The target is the DM10 domain of EF-hand domain-containing family member C2 from Bos taurus.

Target sequence: DKQVLSFDAYLEDEVPDKSQENYRIRRYKIYFYLEDDTVEVNEPVLQNSGLPQGIFIRRHRISLPPPNEDQFYTVHHFNVNTDIVFYGRTFKVYDCDAFTKNFLTKIG

Starting nanobody, numbered sequentially along the chain: QVQLVESGGALVQPGGSLRLSCAASGFTSRLYAVRWYRQAPGKEREWVAAILLFSGRTTYEDSVKGRFTISRDDARNTVYLQMNSLKPEDTAVYYCAAEEISEFVRLGPSEGDSHWGQGTQVTVSS

Folding the sequences together gives this model.
């Protein structure tokens, strides 16, 4: 199956700016490729410039965090309101597209 | 849609304590910040406290620091305001409000709160 699941997530990377009490939230798209269980993470540009190189993590199979690093993420690990750890960074999934929601409802 | 419901308002004597709850329901996964506000009769609404839901960072308006504590229970989708050492000037309707994720979130008062509860009355009198 060549279909792709799409999740919205943010990275826990709150950095106060010079006005203090302001925090920047880094938002990402996480794509799960049903064909081969690979994952890609893109960071959309702030100005929505359409830059072709918004890739934060290149498409590949990603290992689970320790102590299970000999296993890989599967589709069942992803859902809205979950924390997903890629290479020591924790992403919080907060939304997904309609296709993804329907797919997860069917398998879940 | 997101709904916020406050509870816990009551009549208490000066020096007393009270815990307010703000329960969130609906599609809450996009919420990033929750704030408490209060409004006394004839006065403008004022910010009291804020919490960032992912990091747990908190901040307080100066007059309540050391007396009020904002906290959360993620399992119950609820934010609390623990109010200690209550004074007559704390008398007000207390509102919780929530802000959805965006590029920036202020850890204090914000104009970005898009979901509001109906309020709960706190009265401090002898």
């Amino acid at each position: 199956d060549k279909q792709v699941l799409s999740f919205d997530a943010y990275l826990e990377d709150e950095v106060p700016d010079k006005s203090q009490e302001n925090y920047r939230i880094r938002r990402y798209k996480i794509y799960f490729y049903l064909e081969d269980d690979t994952v890609e993470v893109n960071e959309p540009v702030l100005q929505n410039s359409g830059l072709p190189q918004g890739i934060f993590i290149r498409r590949h199979r990603i290992s689970l965090p320790p102590p299970n690093e000999d296993q890989f993420y599967t589709v069942h690990h992803f859902n809205v309101n979950t924390d997903i750890v890629f290479y020591g960074r924790t992403f919080k999934v907060y939304d997904c597209d309609a296709f993804t929601k329907n797919f997860l409802t069917k398998i879940g | 849609q997101v709904q916020l419901v406050e509870s816990g308002g009551a009549l208490v004597q000066p020096g007393g304590s009270l815990r307010l709850s703000c329960a969130a329901s609906g599609f809450t996964s996009r919420l990033y910040a929750v704030r408490w506000y209060r409004q006394a009769p004839g006065k403008e609404r004022e910010w009291v406290a804020a919490i960032l839901l992912f990091s747990g960072r908190t901040t307080y308006e100066d007059s309540v620091k050391g007396r009020f504590t904002i906290s959360r229970d993620d399992a119950r989708n609820t934010v609390y305001l623990q109010m200690n050492s209550l004074k007559p000037e704390d008398t007000a309707v207390y509102y919780c409000a929530a802000e959805e994720i965006s590029e920036f979130v202020r850890l204090g008062p914000s104009e970005g709160d898009s979901h509001w509860g109906q309020g709960t009355q706190v009265t401090v009198s002898s």

All structures and binding outcomes here are computed, not measured.

## Round 1: CDR1 and CDR3

The binder takes phenylalanine in place of Ser29, serine in place of Arg30, glycine in place of Ser102 and aspartate in place of Glu111. This is one to drop, with far worse predicted binding. Ser29 and Arg30 originally touch target Tyr94, and Arg30 pairs with target Asp95. The variant cannot be placed reliably, so the cause is unclear.

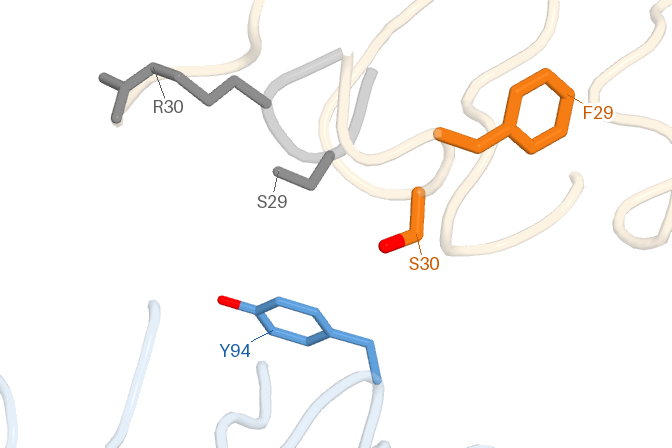
Phe29 and Ser30 near target Tyr94, with old side chains gray, new ones orange and target residues blue. In every panel, a dashed line is a polar contact in that particular model; a bond that most other predictions lack is treated as absent in the text.

## Round 2: All three loops

The changes are histidine in place of Phe27, alanine in place of Leu52, and tyrosine in place of both Phe54 and Val105. In a word, the prediction is neutral, so the starting design stays. The new tyrosines hydrogen-bond to the target's Thr90 backbone and Glu12, respectively. Lost packing at binder positions 27 and 52, and lost salt bridges to target Asp95 and Glu14, may offset those gains.

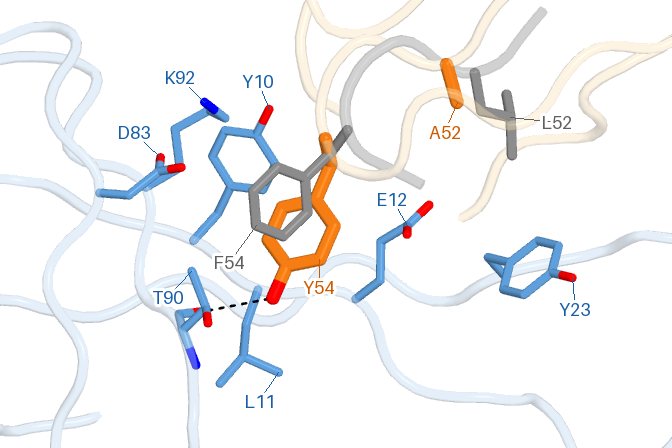
Tyr54 and Ala52 with target Tyr10, Glu12, Tyr23 and Thr90.

## Round 3: Redistributing charge

The binder gets methionine in place of Arg30, serine in place of Phe54, lysine in place of Ser55 and threonine in place of Arg106. Next to the incumbent, it is predicted to bind worse. Met30 cannot form arginine's salt bridge and only grazes target Tyr94, which may outweigh Ser54's new hydrogen bonds to target Glu12 and Lys92.

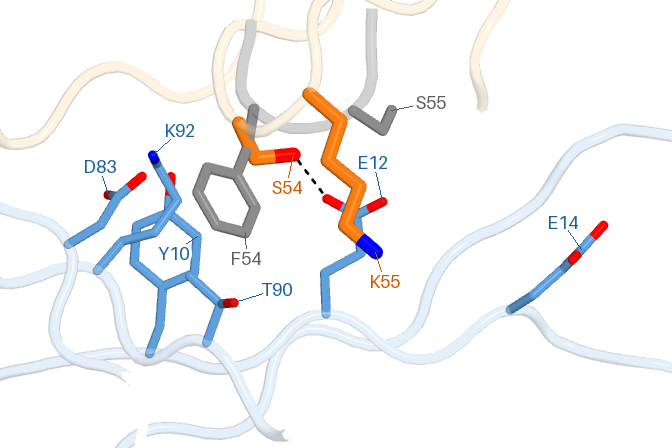
Ser54 and Lys55 with target Tyr10, Glu12 and Lys92.

## Round 4: Valine at 104

With valine in place of Phe104, the binder performs worse than the incumbent in the model. Phenylalanine lies against target Arg24, whereas valine merely brushes target Asn22 and Tyr23. Valine is probably too short to reach the arginine.

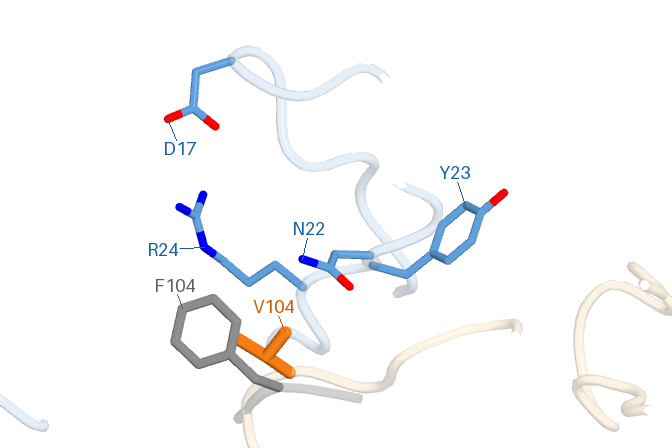
Val104 with target Asn22, Tyr23 and Arg24.

## Round 5: Positions 104 and 112

Isoleucine in place of Phe104, with aspartate in place of Gly112, is set aside: predicted binding is probably worse. Ile104 does reach target Arg24, and position 112 makes no stable contact either way. Any cost may be indirect, as binder Arg57 loses target Glu14 and binder Ile101 leaves target Arg27.

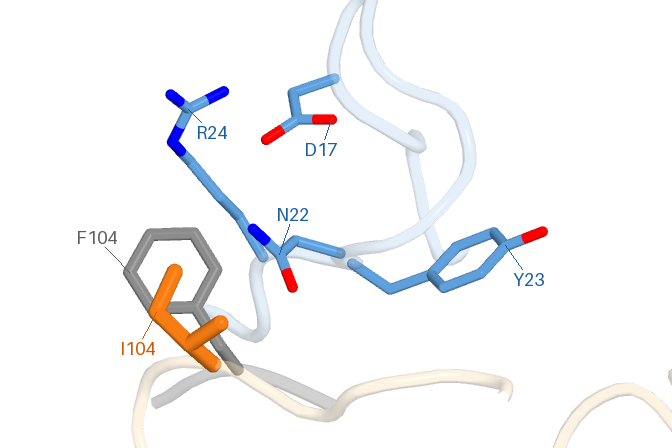
Ile104 with target Asn22 and Arg24.

## Round 6: Tryptophan at 104

For tryptophan in place of Phe104, the one-word prediction is worse. The larger ring keeps target Arg24 and adds Tyr23, but binder Phe54 loses target Glu12 and Lys92. Extra bulk here may shift how the other loops sit.

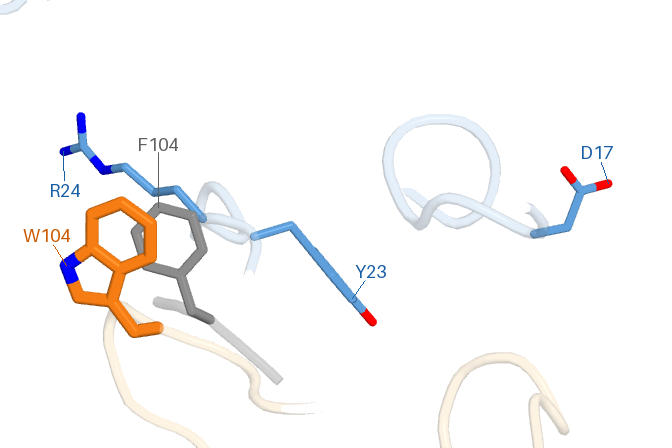
Trp104 with target Tyr23 and Arg24.

## Round 7: Two leucines

With leucine in place of both Ser29 and Phe54, the variant is predicted to bind better than the incumbent and replaces it. Leu29 gives up serine's contacts with target Tyr94, but binder Leu31 now rests against that ring and target Arg27. Leu54 trades target Glu12 and Lys92 for Tyr94, and keeps Tyr10, adding a backbone hydrogen bond to it. Compact aliphatic side chains seem to suit these tyrosines, though neither change is tested alone.

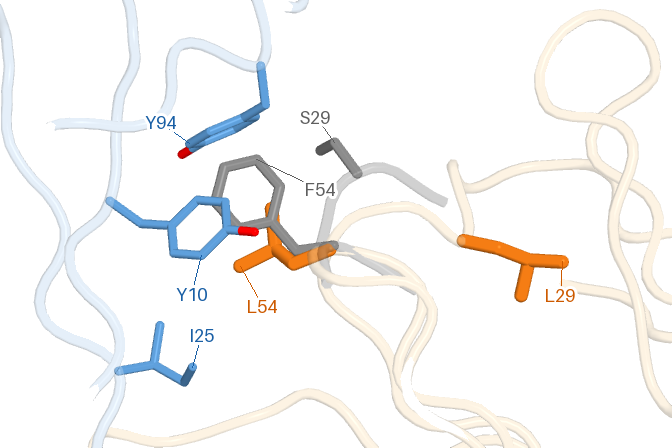
Leu54 and Leu29 with target Tyr10, Ile25 and Tyr94.

## Round 8: Revisiting 104 and 112

Isoleucine in place of Phe104 and aspartate in place of Gly112 now perform on par with the incumbent in the model, and are not kept. Isoleucine meets target Arg24 as phenylalanine does. Binder Arg106 gains a hydrogen bond to target Gln20 while Leu54 loses its own to target Tyr10, plausibly an even trade.

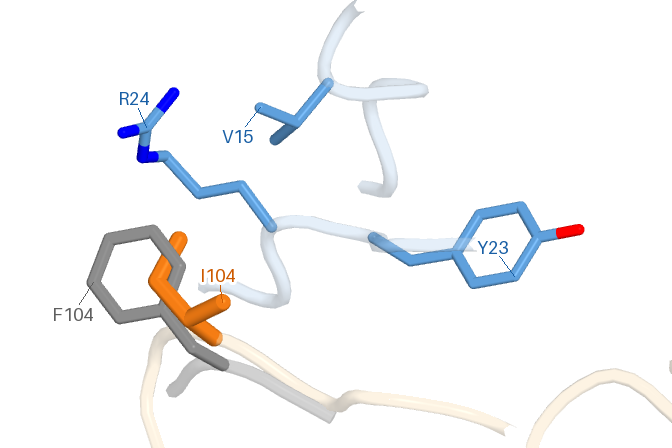
Ile104 with target Val15, Tyr23 and Arg24.

## Round 9: Peripheral positions

The binder takes valine in place of Ala33, isoleucine in place of Leu53, lysine in place of Ser102 and aspartate in place of Glu111. It is a keeper, predicted to bind better, and all four changes carry forward. Position 102 still only grazes target Ile25 and the others make no lasting contact, so the contacts do not explain the gain.

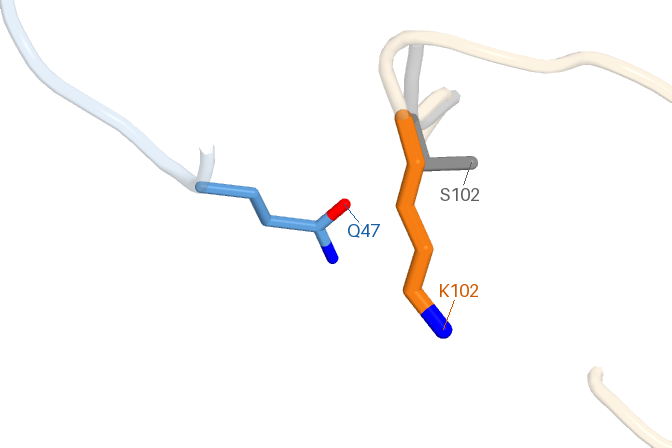
Lys102 with target Gln47.

## Round 10: Positions 30, 54, 102 and 104

The changes are serine in place of Arg30, phenylalanine in place of Leu54, glycine in place of Lys102 and valine in place of Phe104. In short, predicted binding is far worse, with no dependable pose. The replaced residues touch target Tyr94, Asp95, Tyr10 and Arg24, so several anchors may weaken together.

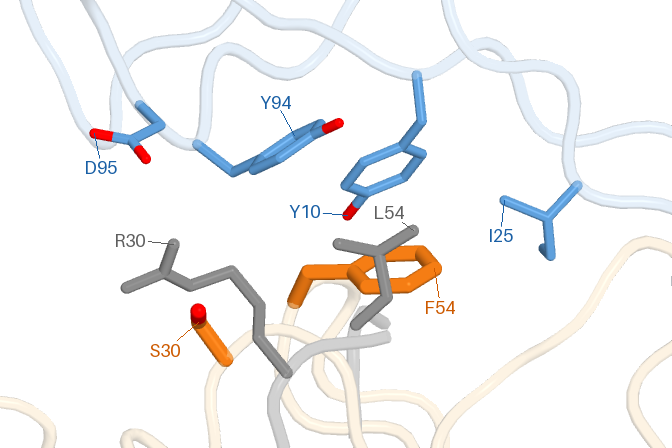
Phe54 and Ser30 with target Tyr10, Tyr94 and Asp95.

## Round 11: A more acidic surface

This variant has tyrosine in place of Arg30, isoleucine in place of Arg57, asparagine in place of Thr59 and glutamate in place of Phe104. Next to the incumbent, it is expected to bind far worse, and its placement is uncertain. The arginines pair with target Asp95 and Glu12, and Thr59 touches target Glu21. Removing positive charge opposite these acidic residues is a plausible cause.

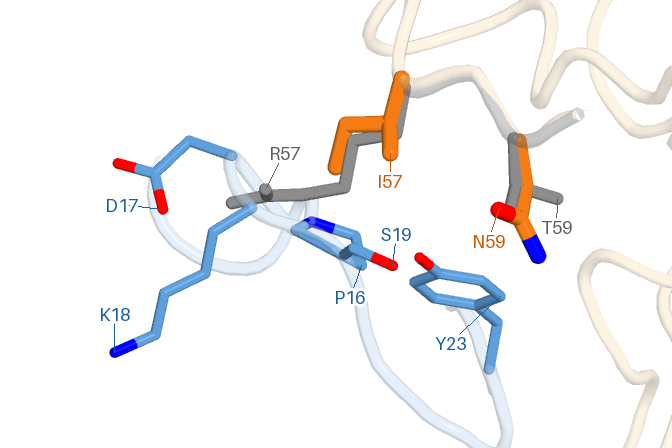
Ile57 and Asn59 with target Asp17, Lys18 and Tyr23.

## Round 12: Along CDR3

With isoleucine in place of Glu103 and histidine in place of Val105, modelled performance is worse than the incumbent's. Backbone hydrogen bonds to target Ile25 and Tyr23 survive. Ile103 reaches target Leu46 and Leu51 but forfeits glutamate's salt bridge to target Arg24, a loss the new packing may not repay.

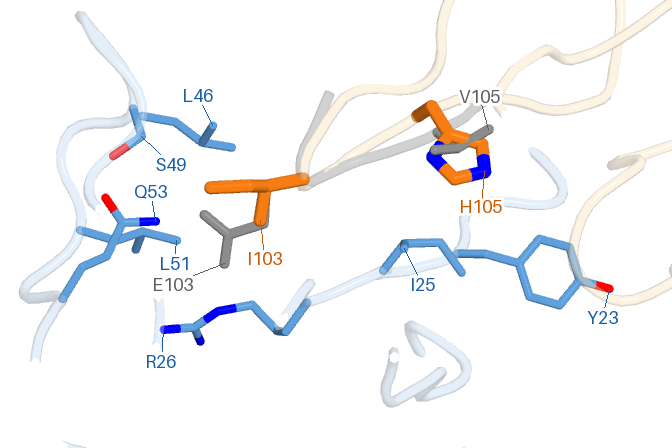
Ile103 and His105 with target Tyr23, Ile25, Leu46 and Leu51.

## Round 13: CDR2 and CDR3

The binder gets phenylalanine in place of Leu54, lysine in place of Arg57, valine in place of Phe104 and threonine in place of Arg106. It is dropped, with far worse predicted binding and no trustworthy pose. Lysine keeps the charge but lacks arginine's flat group for lying against target Tyr23. Val104, already unfavorable alone, is another suspect.

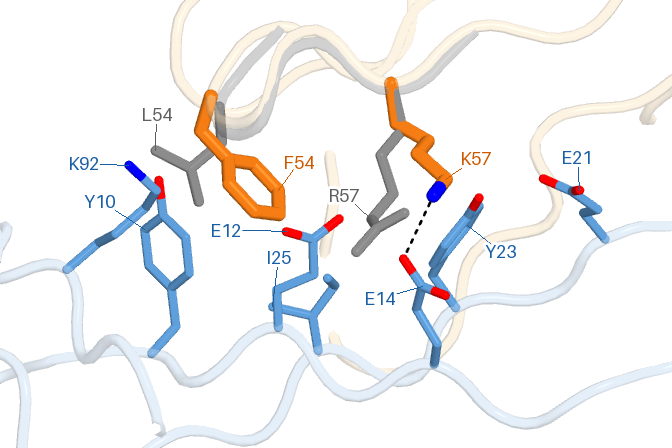
Phe54 and Lys57 with target Tyr10, Glu12, Glu14 and Tyr23.

## Round 14: Positions 30, 33, 54 and 102

The changes are serine in place of Arg30, alanine in place of Val33, phenylalanine in place of Leu54 and glycine in place of Lys102. The computed verdict is far worse, again without a reliable pose. Ser30 and Gly102 also appear together in rounds 1 and 10. Losing arginine's hold on target Tyr94 and Asp95, or loosening CDR3 with glycine, could explain all three.

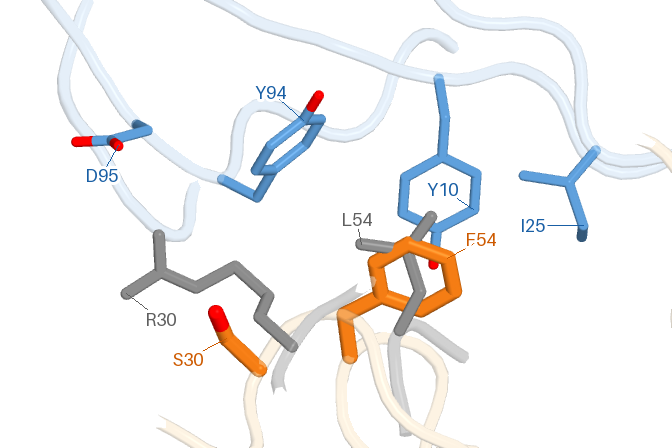
Phe54 and Ser30 with target Tyr10, Ile25, Tyr94 and Asp95.

## Round 15: Isoleucine alone at 104

Next to the incumbent, the variant with isoleucine in place of Phe104 is predicted to bind slightly better, and is kept. Ile104 holds target Arg24 but not Val15, and binder Arg57 regains its salt bridge to target Glu14. The difference from rounds 5 and 8 could reflect the changed background or the absence of Asp112.

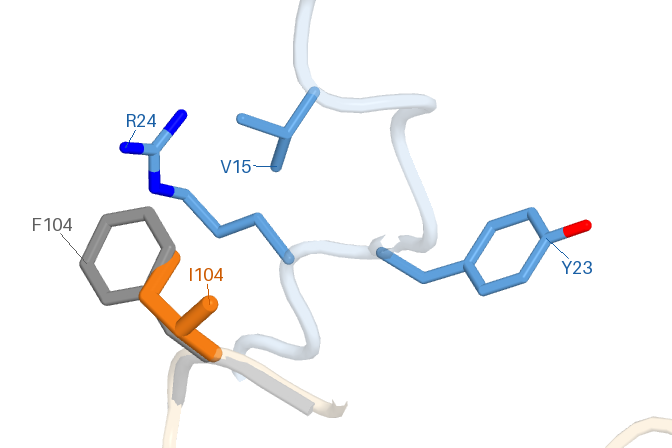
Ile104 beside target Val15, Tyr23 and Arg24.

## What the predictions favor

The best design carries Leu29, Val33, Ile53, Leu54, Lys102, Ile104 and Asp111. It is predicted to bind far better than the start, with moderate confidence in the modelled interface.

Final sequence: QVQLVESGGALVQPGGSLRLSCAASGFTLRLYVVRWYRQAPGKEREWVAAILILSGRTTYEDSVKGRFTISRDDARNTVYLQMNSLKPEDTAVYYCAAEEIKEIVRLGPSDGDSHWGQGTQVTVSS

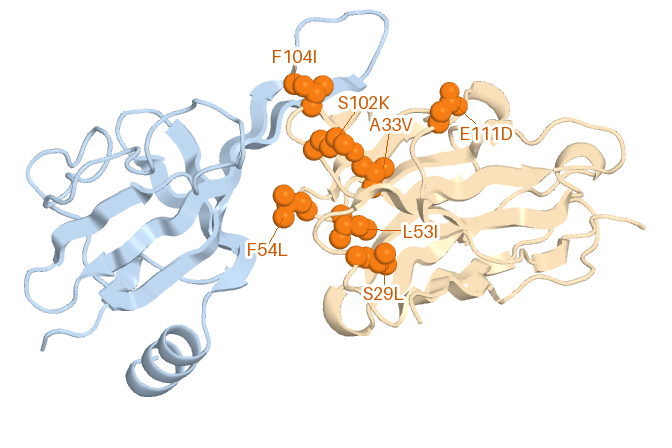
The final complex, with the target pale blue, the binder pale orange and changed side chains as orange spheres.

The predictions favor a CDR3 whose backbone at 103, 105 and 107 pairs with the target strand at Ile25, Tyr23 and Glu21. Target Arg24 appears best served by glutamate at binder position 103 and isoleucine or phenylalanine at 104. Leucines at 31 and 54 together cover target Tyr94 and Tyr10, with binder Arg30 also against Tyr94. The target's acidic Glu12, Glu14 and Glu21 suit positive charge and hydrogen-bond donors, supplied by Arg57, Ser55 and Thr59.

The predictions argue directly against valine or tryptophan at binder position 104. Replacing Arg30, Arg57 or Glu103, or putting glycine at 102, also looks unfavorable, though that evidence comes only from combined changes.